The target is an ABM domain-containing protein from Alphaproteobacteria, and the binder is a nanobody.

Target sequence, which may be one domain of the full protein: MYIVAVNLVVDPKDADTFAERIKQHAKNSLTQSGCLGFSISRDHENPASFHLWEVYKDAAAFDAHKTADFMAEFSKFAGPLVKNRVLATGSLIA

Starting nanobody, numbered sequentially along the chain: EVQLVESGGGLVQPGGSLRLSCAASGVDYDFLLAGWFRQAPGKGREFVATHLRSKYESRTNYADSVKGRFTISRDNAGNSVYLQMNSLRAEDTAVYYCLFDLLFGGRGEENYFYWGQGTQVTVSS

This is the structural model for those sequences.
Amino acid sequence: MYIVAVNLVVDPKDADTFAERIKQHAKNSLTQSGCLGFSISRDHENPASFHLWEVYKDAAAFDAHKTADFMAEFSKFAGPLVKNRVLATGSLIA
Amino acid sequence: EVQLVESGGGLVQPGGSLRLSCAASGVDYDFLLAGWFRQAPGKGREFVATHLRSKYESRTNYADSVKGRFTISRDNAGNSVYLQMNSLRAEDTAVYYCLFDLLFGGRGEENYFYWGQGTQVTVSS
């Protein structure tokens, strides 16, 4: 399984709006058969910081996710709001 | 601002070939996913091909429908991505879009994900 861990930080004034929209993004992502998990948490110390844990069947499933219509729509929404993004990829080992 | 410009589409007979190009300015990042998707009339987006290049991960992936017929590549600078399409079939008729995803960011980029306006590919007798 291919793991994608993401941290997204937005301006604090946008944090509540972002939280609502990204929940829909998680639902949309789980409609893809190759997306096996999509969990989002809000950081305890900085509520404008969001942690995403994404689980894909393989790297090809992640690449297909990046081409989906809902991904493009989320990117249009998130692009202007996200001040910082860190993304890591990995193989599941436990 | 990053802008993506697709070219190379057109009308071709079944069995023919086309090479699509996608040029971008201002991108040369350590971790970049580049690729192509397509959309036929009345259908949703379909993944076609991707190329990932970073210090630690390098791969290409293809949709099963195009494996062995299409080849994705990038120039040395990484600012252009290409799709060589051989043995074209009527079902390959679609608008083709390139995309760039700046997977490692955090330097105040306004956008991390880009795609172009599309180029039409028509496979017809």

Every structure, contact and effect on binding described here was computed by a model, and none has been tested in the laboratory.

The first variant carried a single swap in the binder's CDR3, Y112S. It was expected to hurt binding. In the baseline, the ring of Y112 lay against V82 and R85 of the target. With serine there, the model could no longer place the binder with confidence, so no new contacts can be read. The likely reason is size: serine is too small and too polar to replace the surface that the tyrosine ring covered. The starting design remained the baseline.

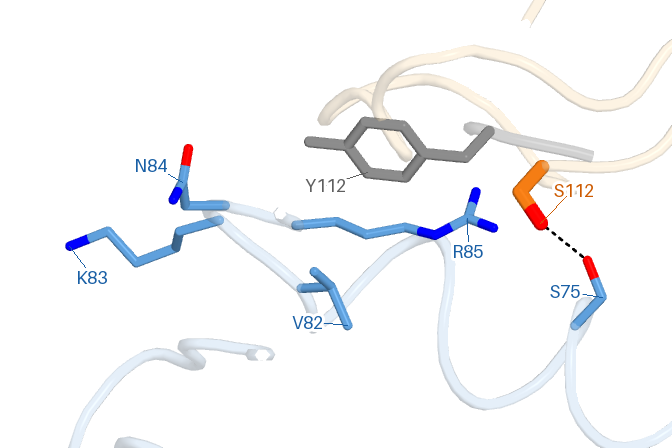
Y112S in close-up, with the old side chain gray, the new one orange, and target residues including V82, N84 and R85 blue. Each close-up shows one of several predicted models, with close polar atoms joined by dashes; the discussion ignores those that don't recur across predictions.

Three CDR3 swaps came together in the next variant: L102R, Y112W and F113L. The set was predicted to help. W112 kept the contacts with the target's V82 and R85 and reached further, to F74, S75, A78 and G79. L113 gave up F113's contact with K66 but still touched S75 and now met M71. Position 102 held on to R85 through its backbone, a bond that did not depend on the new side chain. The binder also settled in a somewhat different orientation, in which R45 lost its salt bridge with D69 while L32, Y56 and F104 found new neighbors. The larger aromatic surface of tryptophan probably contributed, but the three swaps cannot be separated. All three entered the baseline.

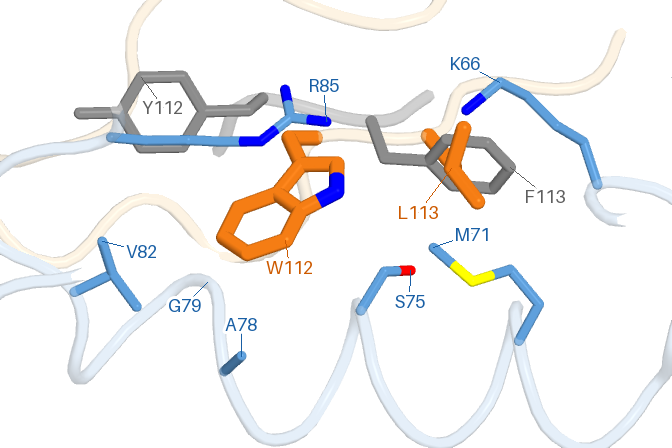
Y112W and F113L, with the target's M71, S75, G79, V82 and R85 among the residues drawn.

The variant that followed combined R59E in CDR2 with D101Q and E109Q in CDR3. Its predicted binding was far worse. R59 had paired with the target's D63 in a salt bridge and hydrogen-bonded to Y2, while D101 had formed salt bridges with K66 and R85. E109 had only grazed G79 and P80. The variant gave no reliable placement, so its own contacts are unknown. Charge offers a plausible explanation: glutamate at 59 would face the acidic D63, and glutamine at 101 carries no charge to offer K66 or R85. The share owed to each swap is unresolved, and the baseline did not change.

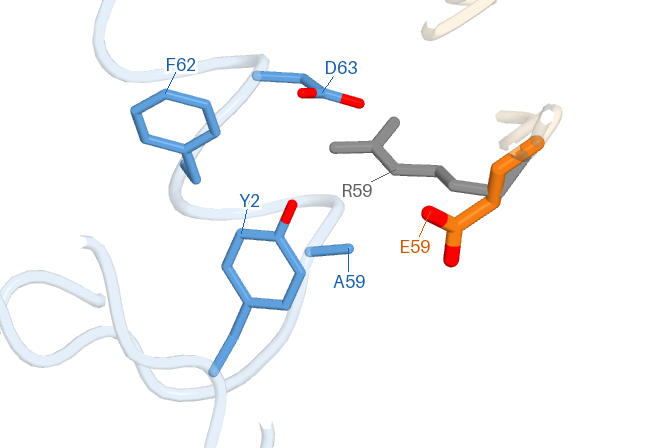
R59E, with the variant laid onto the baseline's pose and the target's Y2, A59, F62 and D63 drawn.

Another variant joined L32D in CDR1 to G106E and G108V in CDR3. This trio was expected to help by a large margin. The contacts account for only part of that. L32 had rested on the target's L87, and D32 touched nothing consistently. G106 had shared a backbone-to-backbone hydrogen bond with V82, which was lost, although the E106 side chain now lay against V86. V108 made only slight contact with V82 and K83. The whole binder shifted, bringing R45 back to D69, R59 to A59 and L99 to T67, while Y56, F104 and N111 each gave up a contact. The better fit may come from this rearrangement more than from any one new side chain. The baseline now included L32D, G106E and G108V as well as the earlier three swaps.

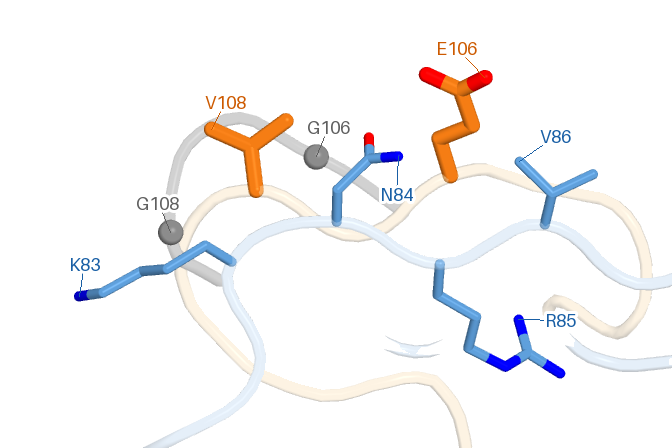
G106E and G108V, with the old binder laid onto the new pose and the target's K83, N84, R85 and V86 drawn.

L33V in CDR1, E57S in CDR2 and E106Q in CDR3 made up the next variant, which was predicted to bind far more weakly. E57 had hydrogen-bonded to the target's Y2 and T89 and rested against Y2; S57 reached neither. V33 kept only a trace of L33's contact with K66. Q106 did well by comparison, staying against V86 and adding a hydrogen bond to N84. Elsewhere, R59 came close to K66, a pairing of like charges, and N111 lost its hydrogen bonds to S75. The shorter serine probably could not span the gap that glutamate had bridged, though the swaps were not tested apart. None was kept.

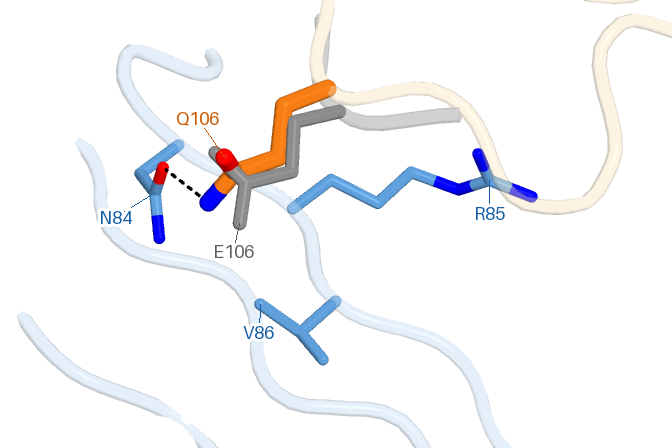
E106Q, with the target's N84, R85 and V86 drawn.

A further variant brought together R59F in CDR2 and L103D and W112Y in CDR3. Binding was again expected to suffer badly. Before the change, R59 held D63 and Y2, L103 sat against the target's F62 and L87 while its backbone bonded to R85, and W112 covered V82 and R85. The model found no dependable placement for the variant. Burying a charged aspartate where leucine had met F62 and L87 is a likely source of trouble, and phenylalanine at 59 could not have kept the salt bridge. How much the milder W112Y mattered cannot be told. The baseline stood.

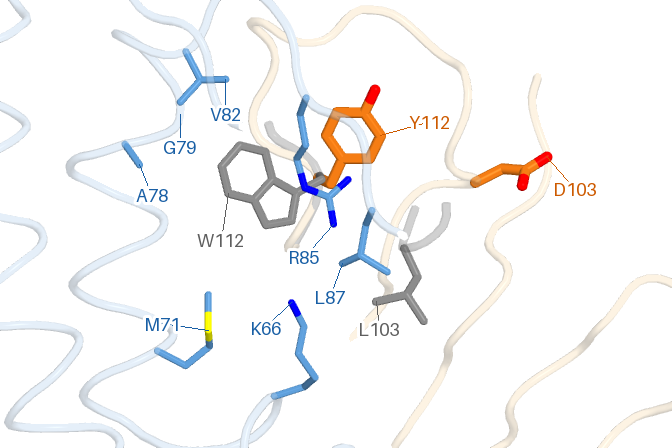
L103D and W112Y, with the variant laid onto the baseline's pose and the target's V82, R85 and L87 among the residues drawn.

Next came L33V in CDR1, T50N in CDR2 and F104W in CDR3. The combination was predicted to hurt severely. L33 had touched the target's K66, T50 had hydrogen-bonded to D63, and F104 had lain against L87 and T89. All three replacements were fairly conservative, yet the modelled complex lost its definition. Tryptophan may have been too bulky for the space beside L87 and T89, but the contacts cannot confirm this or single out a culprit. The swaps were dropped.

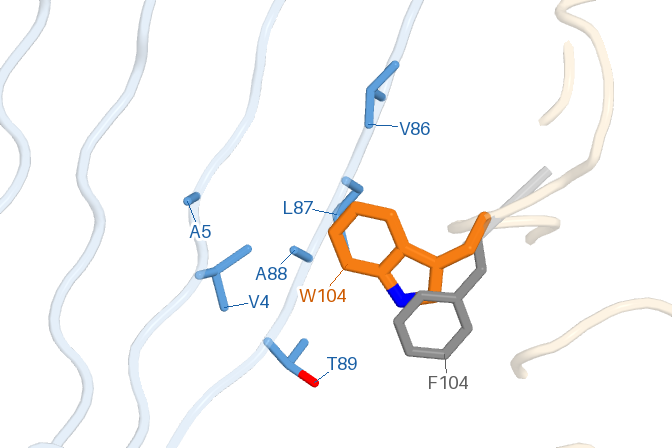
F104W, with the variant laid onto the baseline's pose and the target's V86, L87, A88 and T89 among the residues drawn.

Two CDR2 swaps, E57R and R59K, were then paired with N111I in CDR3. This variant, too, was expected to bind much less well. E57 had hydrogen-bonded to Y2 and T89 of the target, R59 had held D63 and Y2, and N111 had bonded to S75 through both that residue's side chain and its backbone. No trustworthy placement emerged. Isoleucine has no polar group in its side chain with which to replace asparagine's hydrogen bonds, which may be part of the reason. R59K preserved the positive charge, so charge loss at 59 cannot be blamed. The baseline was left as it was.

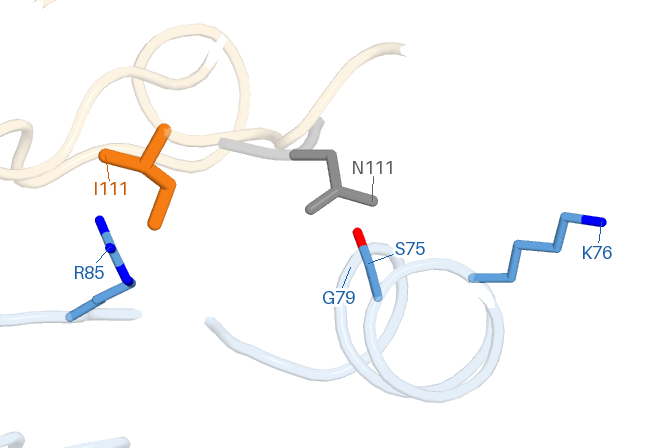
N111I, with the variant laid onto the baseline's pose and the target's S75, K76, G79 and R85 drawn.

W112T was tried alone, in CDR3. Its predicted effect was a large loss of binding. W112 had covered the target's V82 and R85, whereas T112 made no lasting contact. The damage spread: R45 moved away from D69, N61 lost its hydrogen bond to D63, and L99 came off T67, with only a new contact between F47 and A60 in return. Because nothing else was altered, the loss can be traced to this position, probably because threonine lacks the broad aromatic surface of tryptophan. W112 stayed in the baseline.

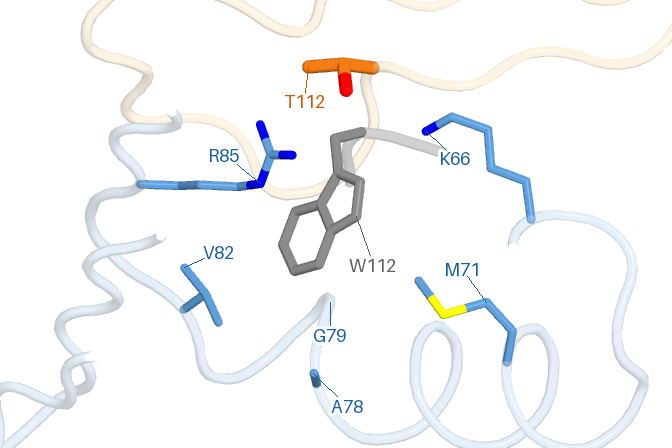
W112T, with the target's G79, V82 and R85 among the residues drawn.

The following variant held E57F in CDR2 together with F104V and V108E in CDR3. It was expected to hurt binding greatly. F57 lost both hydrogen bonds to the target's Y2 and T89 and found no steady partner. V104 merely brushed R85 and L87, where F104 had rested on L87 and T89. E108 did not engage K83, despite the opposite charge. The backbone bond from G105 to R85 also disappeared, as did N111's bond to the backbone of S75. A nonpolar ring at 57 could not replace glutamate's hydrogen bonds, and valine at 104 was probably too small, though their separate effects are unknown. The baseline kept its original residues here.

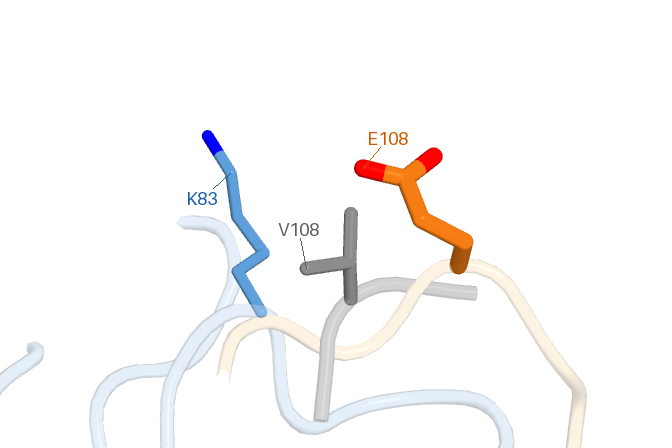
V108E, with the target's K83 drawn.

A single CDR3 swap, R107K, came next. It was predicted to help. R107 had made no steady contact with the target, while the side chain of K107 hydrogen-bonded to the backbone of G79 and V82. The backbone bond between G105 and R85 was lost along the way. Since both side chains are positively charged, the gain seems to come from the new hydrogen bonds and not from charge. K107 joined the baseline.

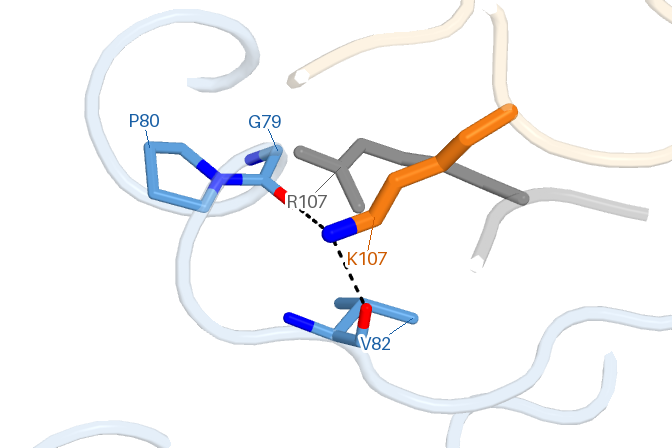
R107K, with the target's G79, P80 and V82 drawn.

E109R, N111D and W112S, all in CDR3, formed another variant. Predicted binding fell sharply. R109 only skimmed the target's G79, D111 kept no more than a glancing touch on S75 in place of two hydrogen bonds, and S112 lost V82 and R85 altogether. L33 came away from K66, N61 from D63, and K107 lost one of its two backbone bonds, the one to G79. A backbone bond from R102 to R85 was the only gain. The loss of the tryptophan surface fits the earlier results at 112, but the other two swaps may have added to the harm. None was adopted.

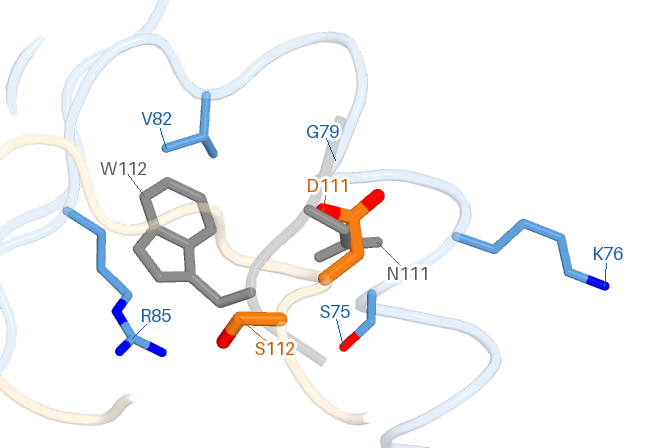
N111D and W112S, with the target's S75, K76, G79, V82 and R85 drawn.

K107L then tested position 107 by itself. This swap was expected to hurt. L107 did touch the target, lying against V82, K83 and N84, but the hydrogen bonds from K107 to the backbone of G79 and V82 were gone. Leucine's side chain cannot form such bonds, and its added nonpolar contact apparently did not compensate. Lysine was retained.

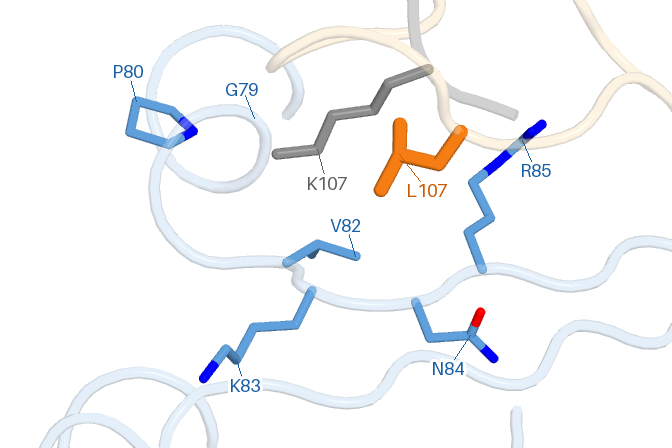
K107L, with the target's G79, V82, K83 and N84 among the residues drawn.

T50S in CDR2 was next combined with D101R and F104Y in CDR3. The forecast was a severe loss of binding. T50 had hydrogen-bonded to the target's D63, D101 had formed a salt bridge with K66, and F104 had sat on L87 and T89. The variant could not be placed with confidence. Reversing the charge at 101 would set arginine against K66, so repulsion is a reasonable suspicion, although the other two swaps cannot be cleared. The baseline was unchanged.

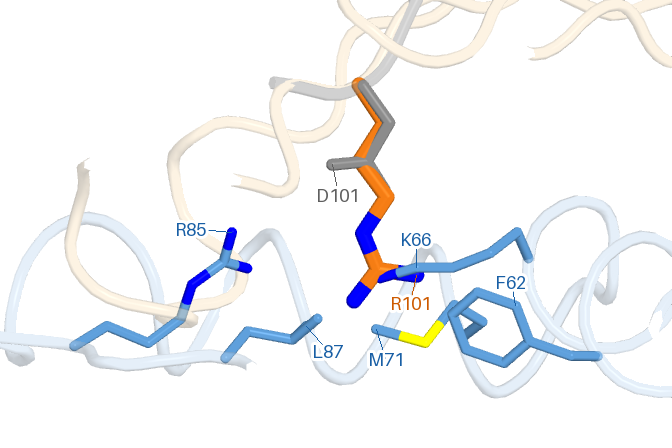
D101R, with the variant laid onto the baseline's pose and the target's K66, R85 and L87 among the residues drawn.

Position 101 was also altered on its own, with D101P. The swap was predicted to hurt binding badly. D101 had supplied the salt bridge to the target's K66, and with proline the model lost a confident placement. Proline has no charge to offer K66, which probably explains at least part of the result. Here the loss belongs to position 101 alone, and aspartate was kept.

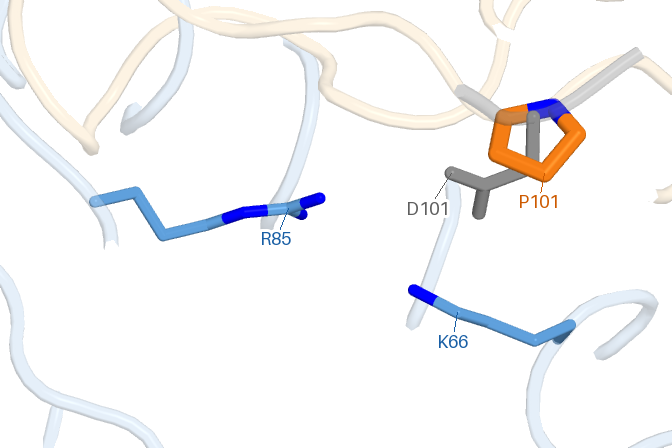
D101P, with the variant laid onto the baseline's pose and the target's K66 and R85 drawn.

Another CDR3 group consisted of N111D, W112S and L113D. It was expected to weaken binding greatly. D111 lost the hydrogen bonds to the target's S75, D113 lost L113's contact with the same residue, and S112 scarcely met R85. The binder shifted, and R45, N61 and L99 gave up D69, D63 and T67 respectively. New contacts from F47 to D63 and F104 to A88, plus a backbone bond from R102 to R85, did not make up for this. Small or charged side chains seem a poor replacement for the surface lost at 112 and 113, though the three effects remain entangled. The baseline held.

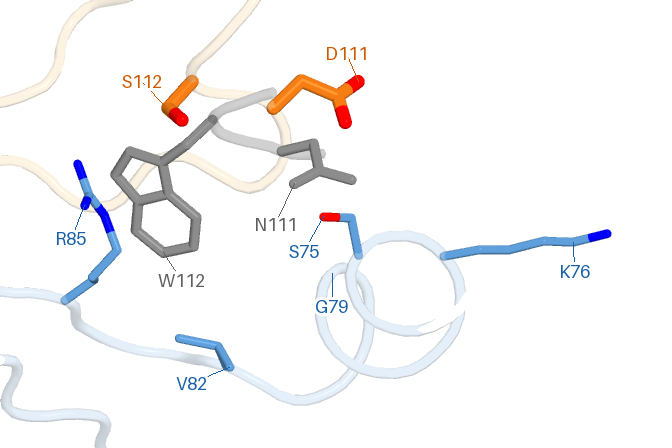
N111D and W112S, with the target's S75, K76, G79, V82 and R85 drawn.

L33R in CDR1 was joined by L99K and E110D in CDR3. Binding was expected to be worse. R33 gained a salt bridge with the target's D63 but also sat near the positively charged K66. K99 exchanged L99's contact with T67 for a faint one with K66, and D110 shifted its slight contact from G79 and P80 to S75. The binder moved, losing R45's contact with D69, N61's bond to D63 and K107's bond to the backbone of G79. Placing two more positive charges near K66 was probably unfavorable, even with D63 close by. These swaps were not carried forward.

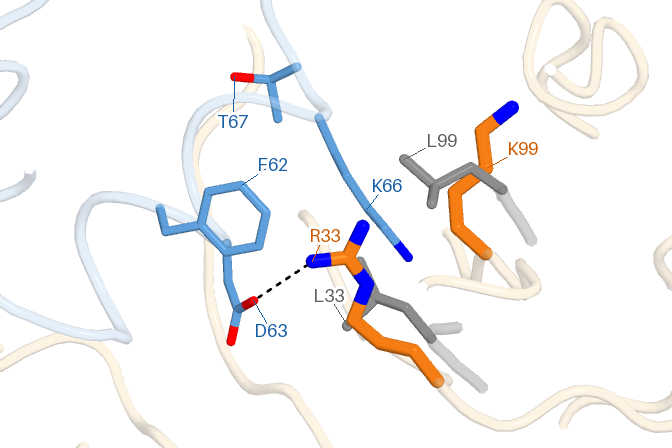
L33R and L99K, with the target's F62, D63, K66 and T67 drawn.

L99F, R102K and L113W, all in CDR3, made the next variant. It was predicted to hurt binding strongly, even though it added contacts. F99 touched both K66 and T67 of the target, W113 spread over M71, S75, A78 and R85, and position 102 regained a backbone bond to R85. D101 also gained a salt bridge with R85. Against this, N111 lost both hydrogen bonds to S75, and K107 lost its bond to the backbone of G79. The bulkier rings may have displaced those polar contacts, but the modelled contacts do not fully explain so large a drop. The baseline stayed put.

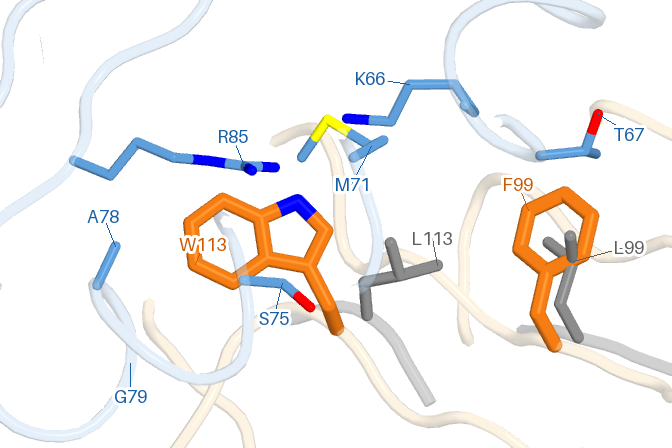
L99F and L113W, with the target's K66, T67, M71, S75 and R85 among the residues drawn.

R102G was examined alone, in CDR3. It was expected to make little difference. R102 had only lightly touched the target's R85, and G102 did the same. With so little contact from the arginine side chain, its removal probably cost little. The swap was not adopted, so R102 remained.

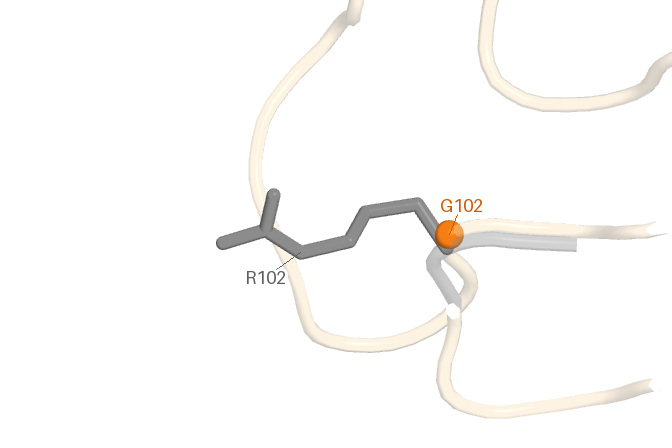
R102G, with no target residue close enough to be drawn.

The best design overall was therefore the baseline that includes L32D, L102R, G106E, R107K, G108V, Y112W and F113L. Its binding is predicted to be far better than that of the starting nanobody.

Final nanobody sequence: EVQLVESGGGLVQPGGSLRLSCAASGVDYDFDLAGWFRQAPGKGREFVATHLRSKYESRTNYADSVKGRFTISRDNAGNSVYLQMNSLRAEDTAVYYCLFDRLFGEKVEENWLYWGQGTQVTVSS

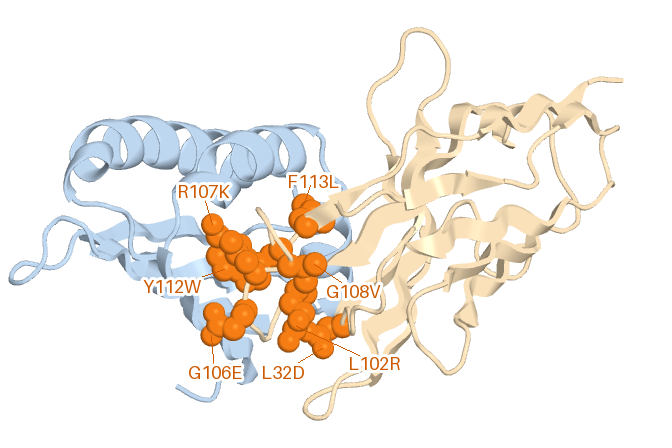
The whole final complex, with the target pale blue, the binder pale orange, and the side chains that differ from the start shown as orange spheres.

For this target, the predictions favor a broad aromatic side chain at binder position 112, against V82 and R85. Serine and threonine did poorly there, and threonine failed on its own in place of tryptophan. They also favor an acid at 101 to meet K66: proline alone was very damaging, and the variants with glutamine or arginine fared no better. At 107, lysine is favored for its hydrogen bonds to the backbone of G79 and V82, since arginine and leucine each did less well in single-swap comparisons.

Other lessons are less certain because the swaps came in groups. The models favor keeping E57 for Y2 and T89, R59 for D63 and Y2, T50 for D63, and N111 for S75. Nonpolar side chains appear to suit positions 33, 99, 103, 104 and 113, but size seems to matter as well, because variants with larger or smaller nonpolar residues at several of these positions also lost ground. Position 102 looks tolerant, as glycine changed little. The framework contacts from F37, R45, F47, N61 and W115 were never altered, so their importance is untested.

What the predictions advise against is removing the aromatic surface at 112, giving up the negative charge facing K66, or trading hydrogen bonds for nonpolar contact at 107. They also suggest caution with added bulk: more contact did not always mean better predicted binding.